Designing a minibinder for a branched-chain acyltransferase

The target is the dihydrolipoyllysine-residue acyltransferase component of the branched-chain alpha-ketoacid dehydrogenase complex.

Target sequence: MRGFDEDMAQQNEKTFHLPDLGEGLVEATVLEWLAGPGERVERNGPLVEVETTKSAAEIPSPHAGVVRRLHAEEGDVVEVGAPLVTFEVEAEEDGAGIVGTVPAGEPPRRRVRLTPPEDD

Starting binder, the first reference: SYYYYKYLRLYYIFRLLLRRRLRIIQAVARRGGANQRQELQQQYKTYRKIYRKVQRLRAKVRYYANQ

Modelled complex:
């Protein structure tokens, strides 16, 4: 039946990939992360500064939310299209989506787990 | 020792980026042109940014060399 991995796929995560930088640029080097894991960022807020053969550029955050994971470290070369950061995004619906009642009454533990747990 | 080699490698990388930026600045200065002043200002801004990073990495290398 369907009591399966779909609940895990409903997390509000989005992965932002290094965008096209123009001018035939195919990669950038991470100069500095302006936000790190666990930090909340605003949409268009400071996220990362990169260096290219053309200039340094600040890439703003495409989402408001909490940084979950960085896919590159300072000094790393990242190709255009490669993953850069994963966010836990906040509800993007206008206000109403984050209010209140979570009908998560779905027992997330109802199904039998066949995934191997961390056990000793 | 892991952190020592990590920061040493980063120091080397950012020094290469600094040298590349300096060559770009020198080329703009020799070339001239109507936008030279603006372009040099932009390049010097980038140069100073990388330079500060190199100095911070140098300090980290020194710190972990003594651990």
């Amino acid at each position: 039946m369907r009591g399966f991995d779909e609940d895990m796929a409903q997390q509000n995560e989005k992965t932002f990939h290094l965008p096209d930088l123009g001018e035939g640029l195919v990669e950038a080097t991470v100069l500095e992360w302006l936000a790190g894991p666990g930090e909340r960022v605003e949409r268009n807020g400071p996220l990362v500064e990169v260096e290219t053969t053309k200039s340094a550029a600040e890439i703003p955050s495409p989402h408001a939310g909490v940084v979950r994971r960085l896919h590159a470290e300072e000094g790393d070369v990242v190709e255009v299209g490669a993953p850069l950061v994963t966010f836990e995004v906040e509800a993007e619906e206008d206000g109403a989506g984050i209010v209140g009642t979570v009908p998560a009454g779905e027992p997330p533990r109802r199904r039998v787990r066949l995934t191997p747990p961390e056990d000793d | 020792s892991y952190y020592y080699y990590k920061y040493l490698r980063l120091y080397y990388i950012f020094r290469l980026l600094l040298r590349r930026r300096l060559r770009i600045i020198q080329a703009v200065a020799r070339r001239g042109g109507a936008n030279q002043r603006q372009e040099l200002q932009q390049q010097y801004k980038t140069y100073r940014k990388i330079y500060r990073k190199v100095q911070r990495l140098r300090a980290k290398v020194r710190y972990y060399a003594n651990q």

Every structure here is modeled, and every effect on binding is a prediction rather than a measurement.

Problem: What does L10→F, in the binder's first helix, do to predicted affinity?

Solution: It is expected to reduce affinity. Binder L10 only grazes target E74 and G75, and with phenylalanine there the binder cannot be placed reliably. The larger ring may fit this edge of the site poorly. The reference stays.

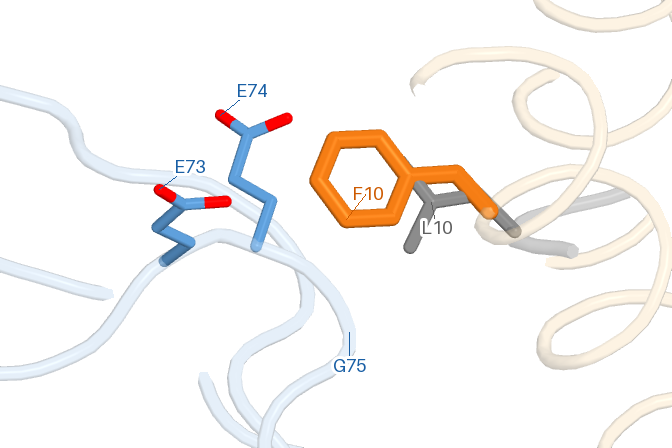
L10→F near target E73, E74 and G75, with the old side chain gray, the new one orange and target residues blue. Dashes in these pictures mark polar contacts in a single prediction; some don't hold up in repeat predictions, and the text doesn't count them.

Problem: How does K6→P/R21→K, both in the first helix, fare?

Solution: It comes out far behind in the prediction. Binder R21 forms a salt bridge with target E51 and hydrogen bonds to the backbone of T52 and K54, while binder K6 has no lasting contact. The mutant has no dependable pose. Lysine keeps the charge but lacks arginine's spread of hydrogen-bond donors, and proline can disrupt a helix, so either could be responsible.

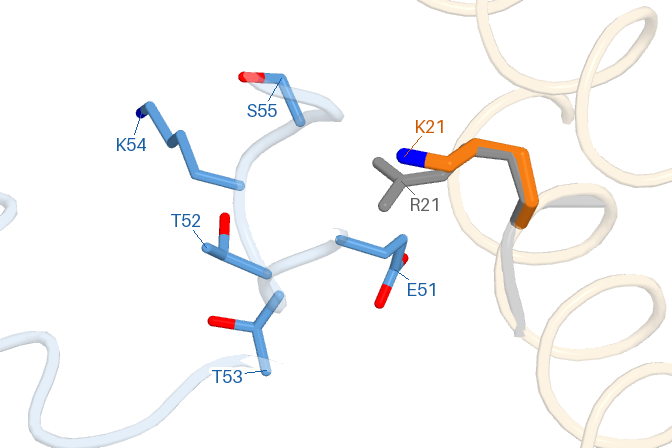
R21→K, overlaid on the reference pose, with target E51 through S55.

Problem: What if the first helix takes R20→V/I24→L?

Solution: The predicted effect is strongly negative, and the binder's placement becomes uncertain. In the reference, binder R20 pairs with target E51 and rests against T53, which binder I24 just brushes. Valine cannot make that salt bridge, a plausible cost, though the two mutations are not separated.

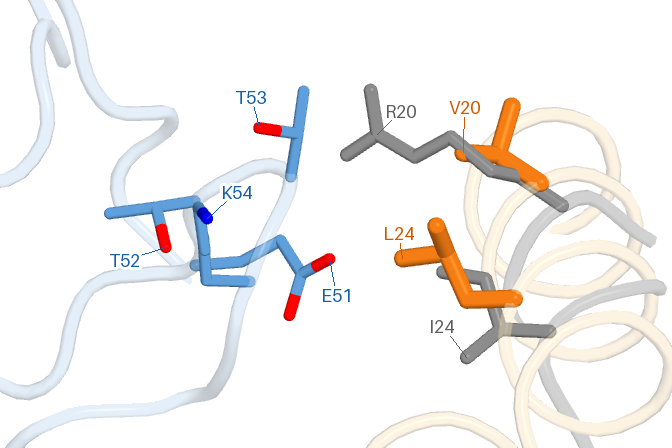
R20→V/I24→L beside target E51 through K54.

Problem: How does R21→N/K49→M, one mutation in each helix, compare?

Solution: This mutant is expected to be a much weaker binder, and no clear pose emerges. Binder R21 and K49 form salt bridges with target E51 and E49, respectively, and both replacements are neutral. Asparagine is probably also too short to reach the target backbone as arginine does.

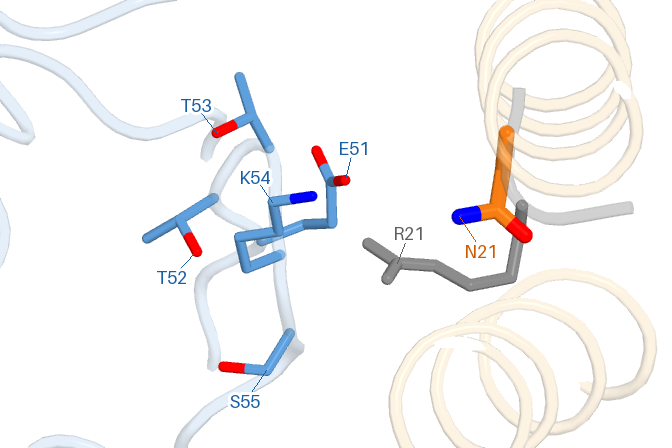
R21→N beside target E51 through S55.

Problem: What follows from I13→R/Q42→I, in the first and second helices?

Solution: The pair is expected to enhance affinity and becomes the reference. Binder I13 hardly reaches target G75, whereas R13 lies against it and hydrogen bonds to its backbone, which glycine leaves accessible. Binder Q42 has no stable contact, and I42 skims target K54 and S55. As the pose shifts, binder F14 meets target E74, binder T46 meets target S55, and binder R21 moves a backbone hydrogen bond from target K54 to T53. Either mutation could supply the gain.

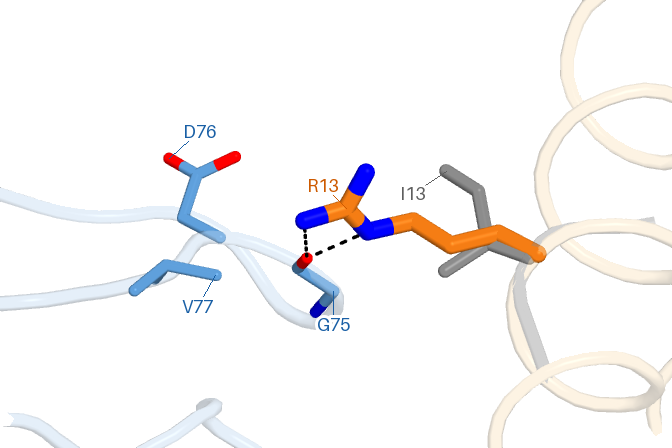
I13→R near target G75, D76 and V77, with the old binder overlaid on the new pose.

Problem: Does I24→R/K49→L, again one in each helix, help or hurt?

Solution: It is expected to help, and both mutations carry forward. In a shifted pose, binder R24 replaces isoleucine's packing against target T53 with a hydrogen bond to its backbone, despite sitting near the like charge of target K54. Binder L49 still lies against target E49 but loses lysine's salt bridge, which therefore seems dispensable in this combination.

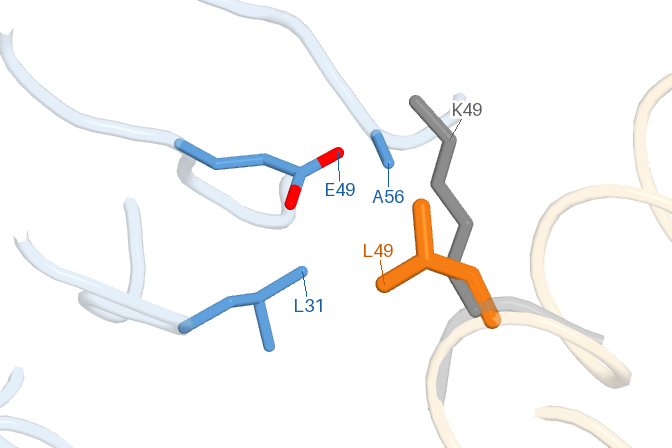
K49→L among target L31, E49 and A56.

Problem: What is the effect of L57→F in the second helix?

Solution: The mutant comes out ahead in the prediction and is the new reference. Binder L57 makes no persistent contact, and F57 only brushes target E74. The binder resettles: its L10, I42 and K53 gain packing with target E74, S55 and L31, respectively, while target E74 loses its contact with binder F14 and its salt bridge with binder K53. The benefit may come from this repositioning more than from the ring's own contact.

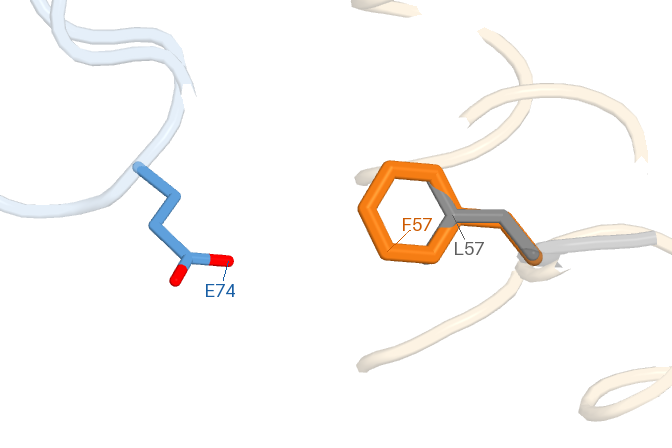
L57→F near target E74, with the old binder overlaid on the new pose.

Problem: Where does L17→Y/K53→E, spanning both helices, land?

Solution: It lands far behind in the prediction, without a trustworthy pose. Binder L17 sits against target T29, while binder K53 lies on target L31 and forms salt bridges with E32 and E49. Glutamate would probably be repelled by those acids, and tyrosine may be too bulky beside the threonine.

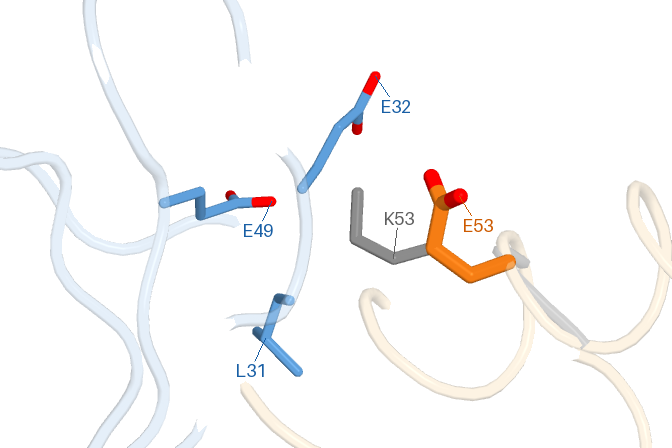
K53→E, overlaid on the reference pose, with target L31, E32 and E49.

Problem: What about R48→D/K53→R, both in the second helix?

Solution: The predicted effect is negative. Binder position 48 has no regular target partner either way. Binder R53 packs against target E32 and keeps that salt bridge, but trades target E49 for E74 and leaves L31. The pose shifts, and binder L49 also parts from target E49. Lysine may fit better here, though added negative charge facing an acidic target could also matter.

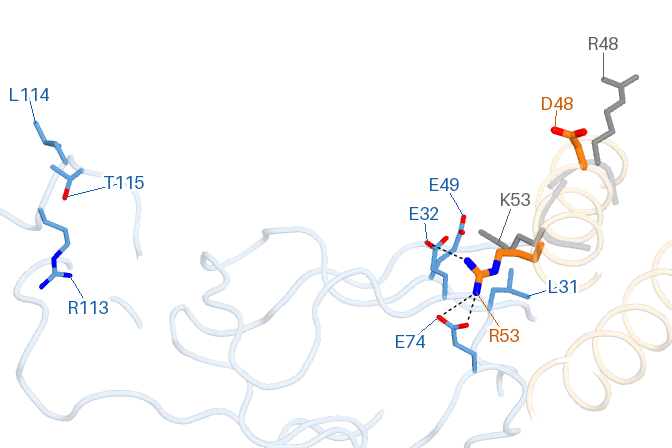
R48→D/K53→R with target L31, E32, E49, E74 and R113 through T115.

Problem: How does the first helix respond to F14→S/L17→H?

Solution: The mutations are expected to reduce affinity sharply, and the modeled pose is unreliable. Binder F14 covers target L31 and G75, and binder L17 contacts target T29. Small serine and polar histidine probably dismantle this nonpolar patch.

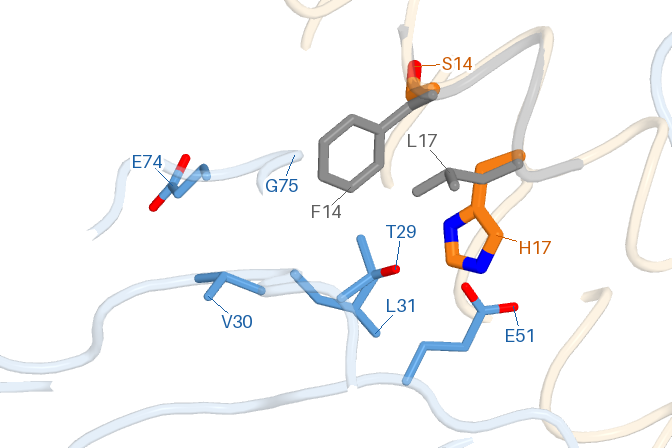
F14→S/L17→H, overlaid on the reference pose, with target T29 through L31, E51, E74 and G75.

Problem: What does F14→E/K45→R, one in each helix, do?

Solution: It is expected to hurt badly, leaving no convincing pose. Binder K45 has no steady partner, and arginine preserves its charge. Suspicion therefore falls on position 14, where an acid replaces the ring lying on hydrophobic target L31, although that mutation is not tested alone.

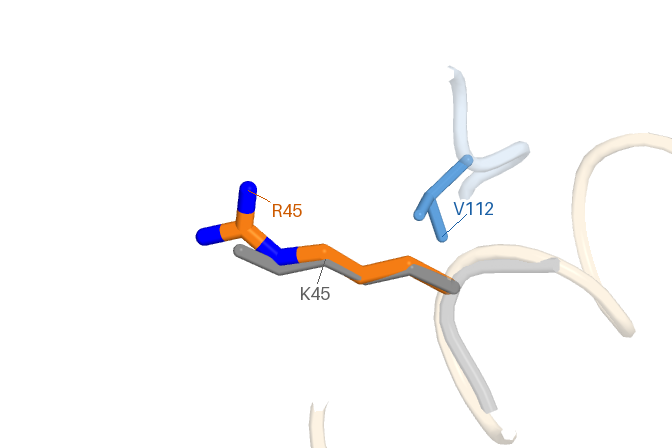
K45→R, overlaid on the reference pose, with target V112.

Problem: How does L49→I in the second helix compare with the reference?

Solution: Predicted affinity is essentially unchanged, so leucine stays. With a shift in pose, binder position 49 exchanges packing against target E49 for packing against A56. The two similarly sized nonpolar side chains appear to serve about equally well.

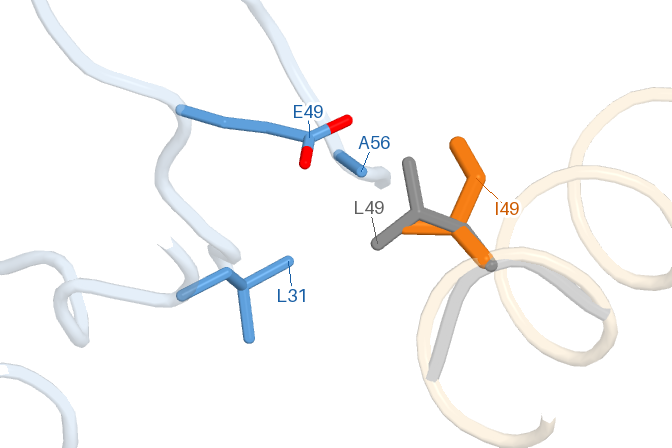
L49→I near target L31, E49 and A56, with the old binder overlaid on the new pose.

Problem: What comes of L17→I/Q43→N, in the first and second helices?

Solution: This mutant is expected to be a stronger binder and takes over as the reference. Binder I17 keeps leucine's contact with target T29, while the shorter N43 gives up glutamine's hydrogen bond to the target K54 backbone. In the adjusted pose, binder R9 forms a salt bridge with target E73, binder F14 regains target E74, and binder R20 hydrogen bonds to target T29. These gains may outweigh the lost bond, but neither mutation can be credited alone.

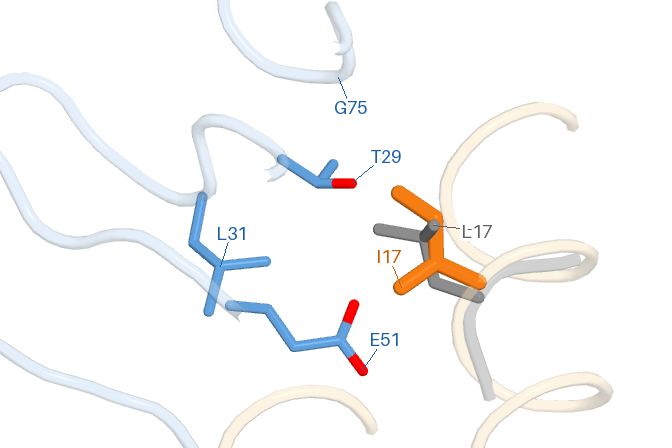
L17→I among target T29, L31, E51 and G75.

Problem: What happens with L10→Q/F14→I in the first helix?

Solution: The predicted effect is large and negative. Binder Q10 lies against target E74 as leucine does. However, binder F14 spans target L31, E74 and G75, whereas I14 scarcely reaches L31. Binder T46 also loses its hydrogen bond to the target A56 backbone, and new contacts, such as binder I17 with target L31, do not appear to compensate. Position 14 seems to need the ring's breadth as well as its hydrophobicity.

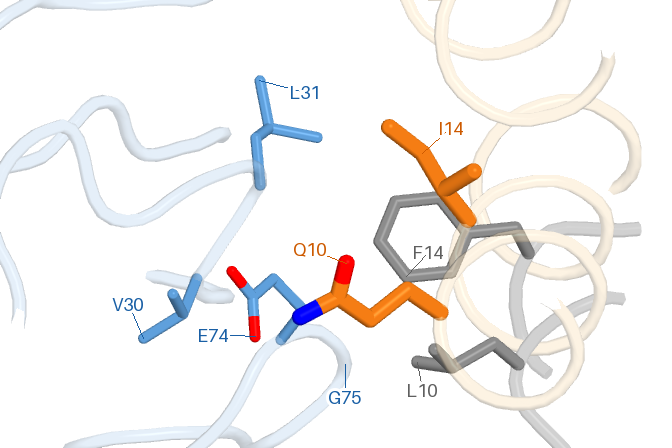
L10→Q/F14→I beside target V30, L31, E74 and G75.

Problem: How does F14→N/L49→R, one in each helix, turn out?

Solution: A much weaker binder is expected, despite new polar contacts. Binder N14 hydrogen bonds to the target L31 backbone, and binder R49 pairs with target E49 while touching A56 and bonding to its backbone. But the ring's packing is gone, and the shifted pose separates binder I42 from target S55 and binder I50 from target L31. Binder T46 loses its backbone bond too. Polar contacts, which compete with water, may not repay the lost packing.

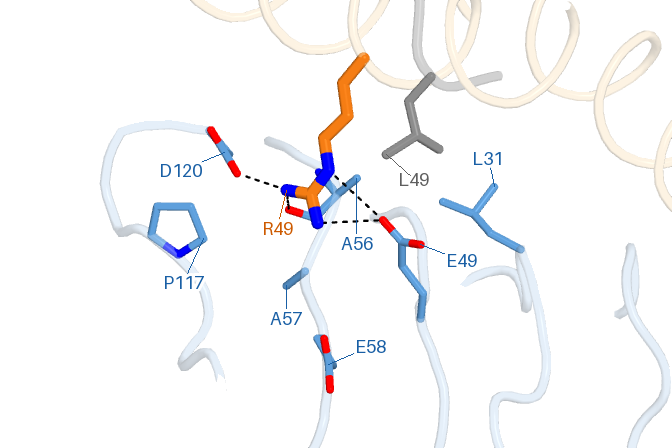
L49→R with nearby target residues including L31, E49 and A56 through E58.

Problem: What does a histidine in each helix, R21→H/I42→H, do?

Solution: It is expected to reduce affinity greatly, and the binder has no well-defined placement. Binder R21 pairs with target E51 and bonds to the backbone of T52 and T53, while binder I42 rests on target S55. Histidine is shorter than arginine and mostly neutral, so it probably cannot sustain the network at position 21. The other mutation may add to the loss.

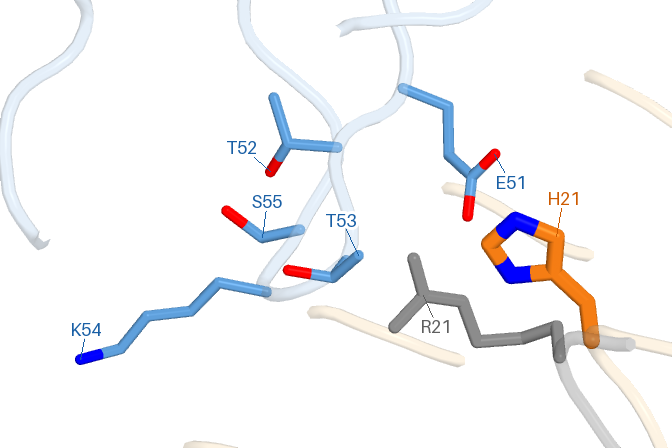
R21→H beside target E51 through S55.

Problem: How does R13→E/I42→Y, across the two helices, fare?

Solution: The mutant comes out well behind in the prediction, by a large margin. Binder E13 loses arginine's hold on target G75 and only skirts it and E74, whose charge may repel it. Binder Y42 grazes target K54 in place of packing against S55. The pose moves, and binder I17 and R20 both lose target T29.

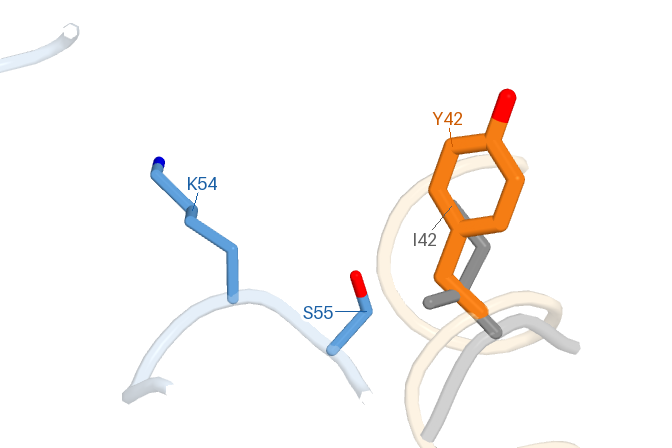
I42→Y beside target K54 and S55.

Problem: What is the effect of R24→Q/R56→E, in the first and second helices?

Solution: The pair is expected to hurt greatly. Binder R24 by now lies against target T53, which Q24 only just reaches. Binder R56 forms a salt bridge with target E32, whereas E56 finds no lasting partner. Binder T46 gains packing with target A56, apparently too little to offset these losses. The reference stays.

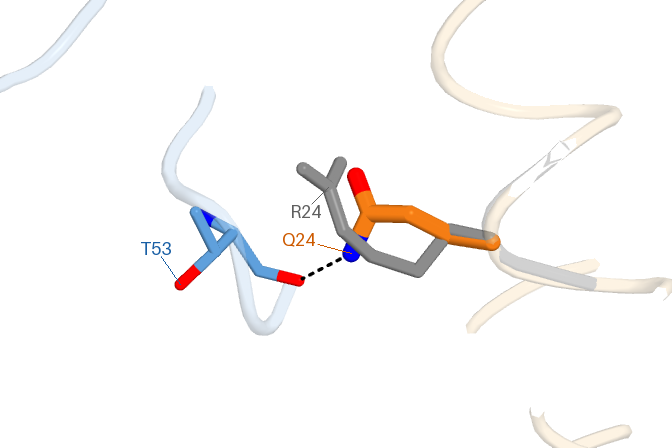
R24→Q near target T53, with the old binder overlaid on the new pose.

The best design overall carries I13→R/L17→I/I24→R/Q42→I/Q43→N/K49→L/L57→F. It comes out far ahead of the start in the prediction, with a confidently modeled interface.

Final binder: SYYYYKYLRLYYRFRLILRRRLRRIQAVARRGGANQRQELQINYKTYRLIYRKVQRFRAKVRYYANQ

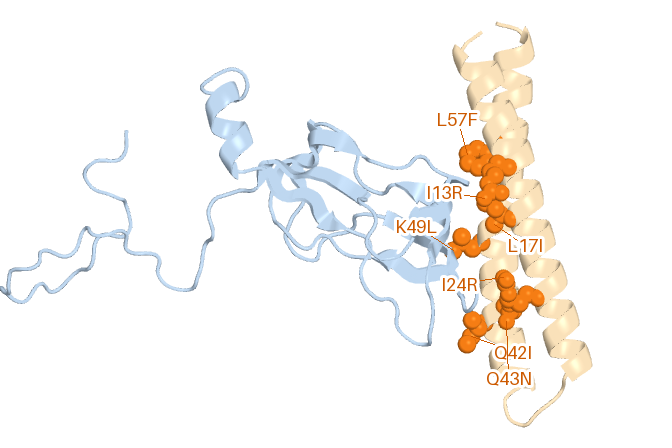
The final complex, with the target pale blue, the binder pale orange and side chains that differ from the start as orange spheres.

The predictions favor a binder with nonpolar packing surrounded by positive charge. Binder F14 supplies a broad ring over target L31, E74 and G75, supported by aliphatic side chains: binder I17 on target T29, L10 on target E74, I42 on target S55, and I50 on target L31 and E51. Leucine and isoleucine both suit binder position 49, and phenylalanine is preferred to leucine at 57.

Around this core, the models favor long basic side chains that reach the target's acids and exposed backbone. Binder R20 and R21 pair with target E51, binder K53 with target E32 and E49, binder R56 with target E32, and binder R9 with target E73. Binder R13, R21 and T46 hydrogen bond to the target backbone, and binder R24 leans on target T53.

The predictions argue against replacing binder F14 with a smaller or polar residue, exchanging R21 even for lysine, putting phenylalanine at 10, or placing acids at 13, 53 or 56. Most of this evidence comes from paired mutations, so the share belonging to each position remains an inference.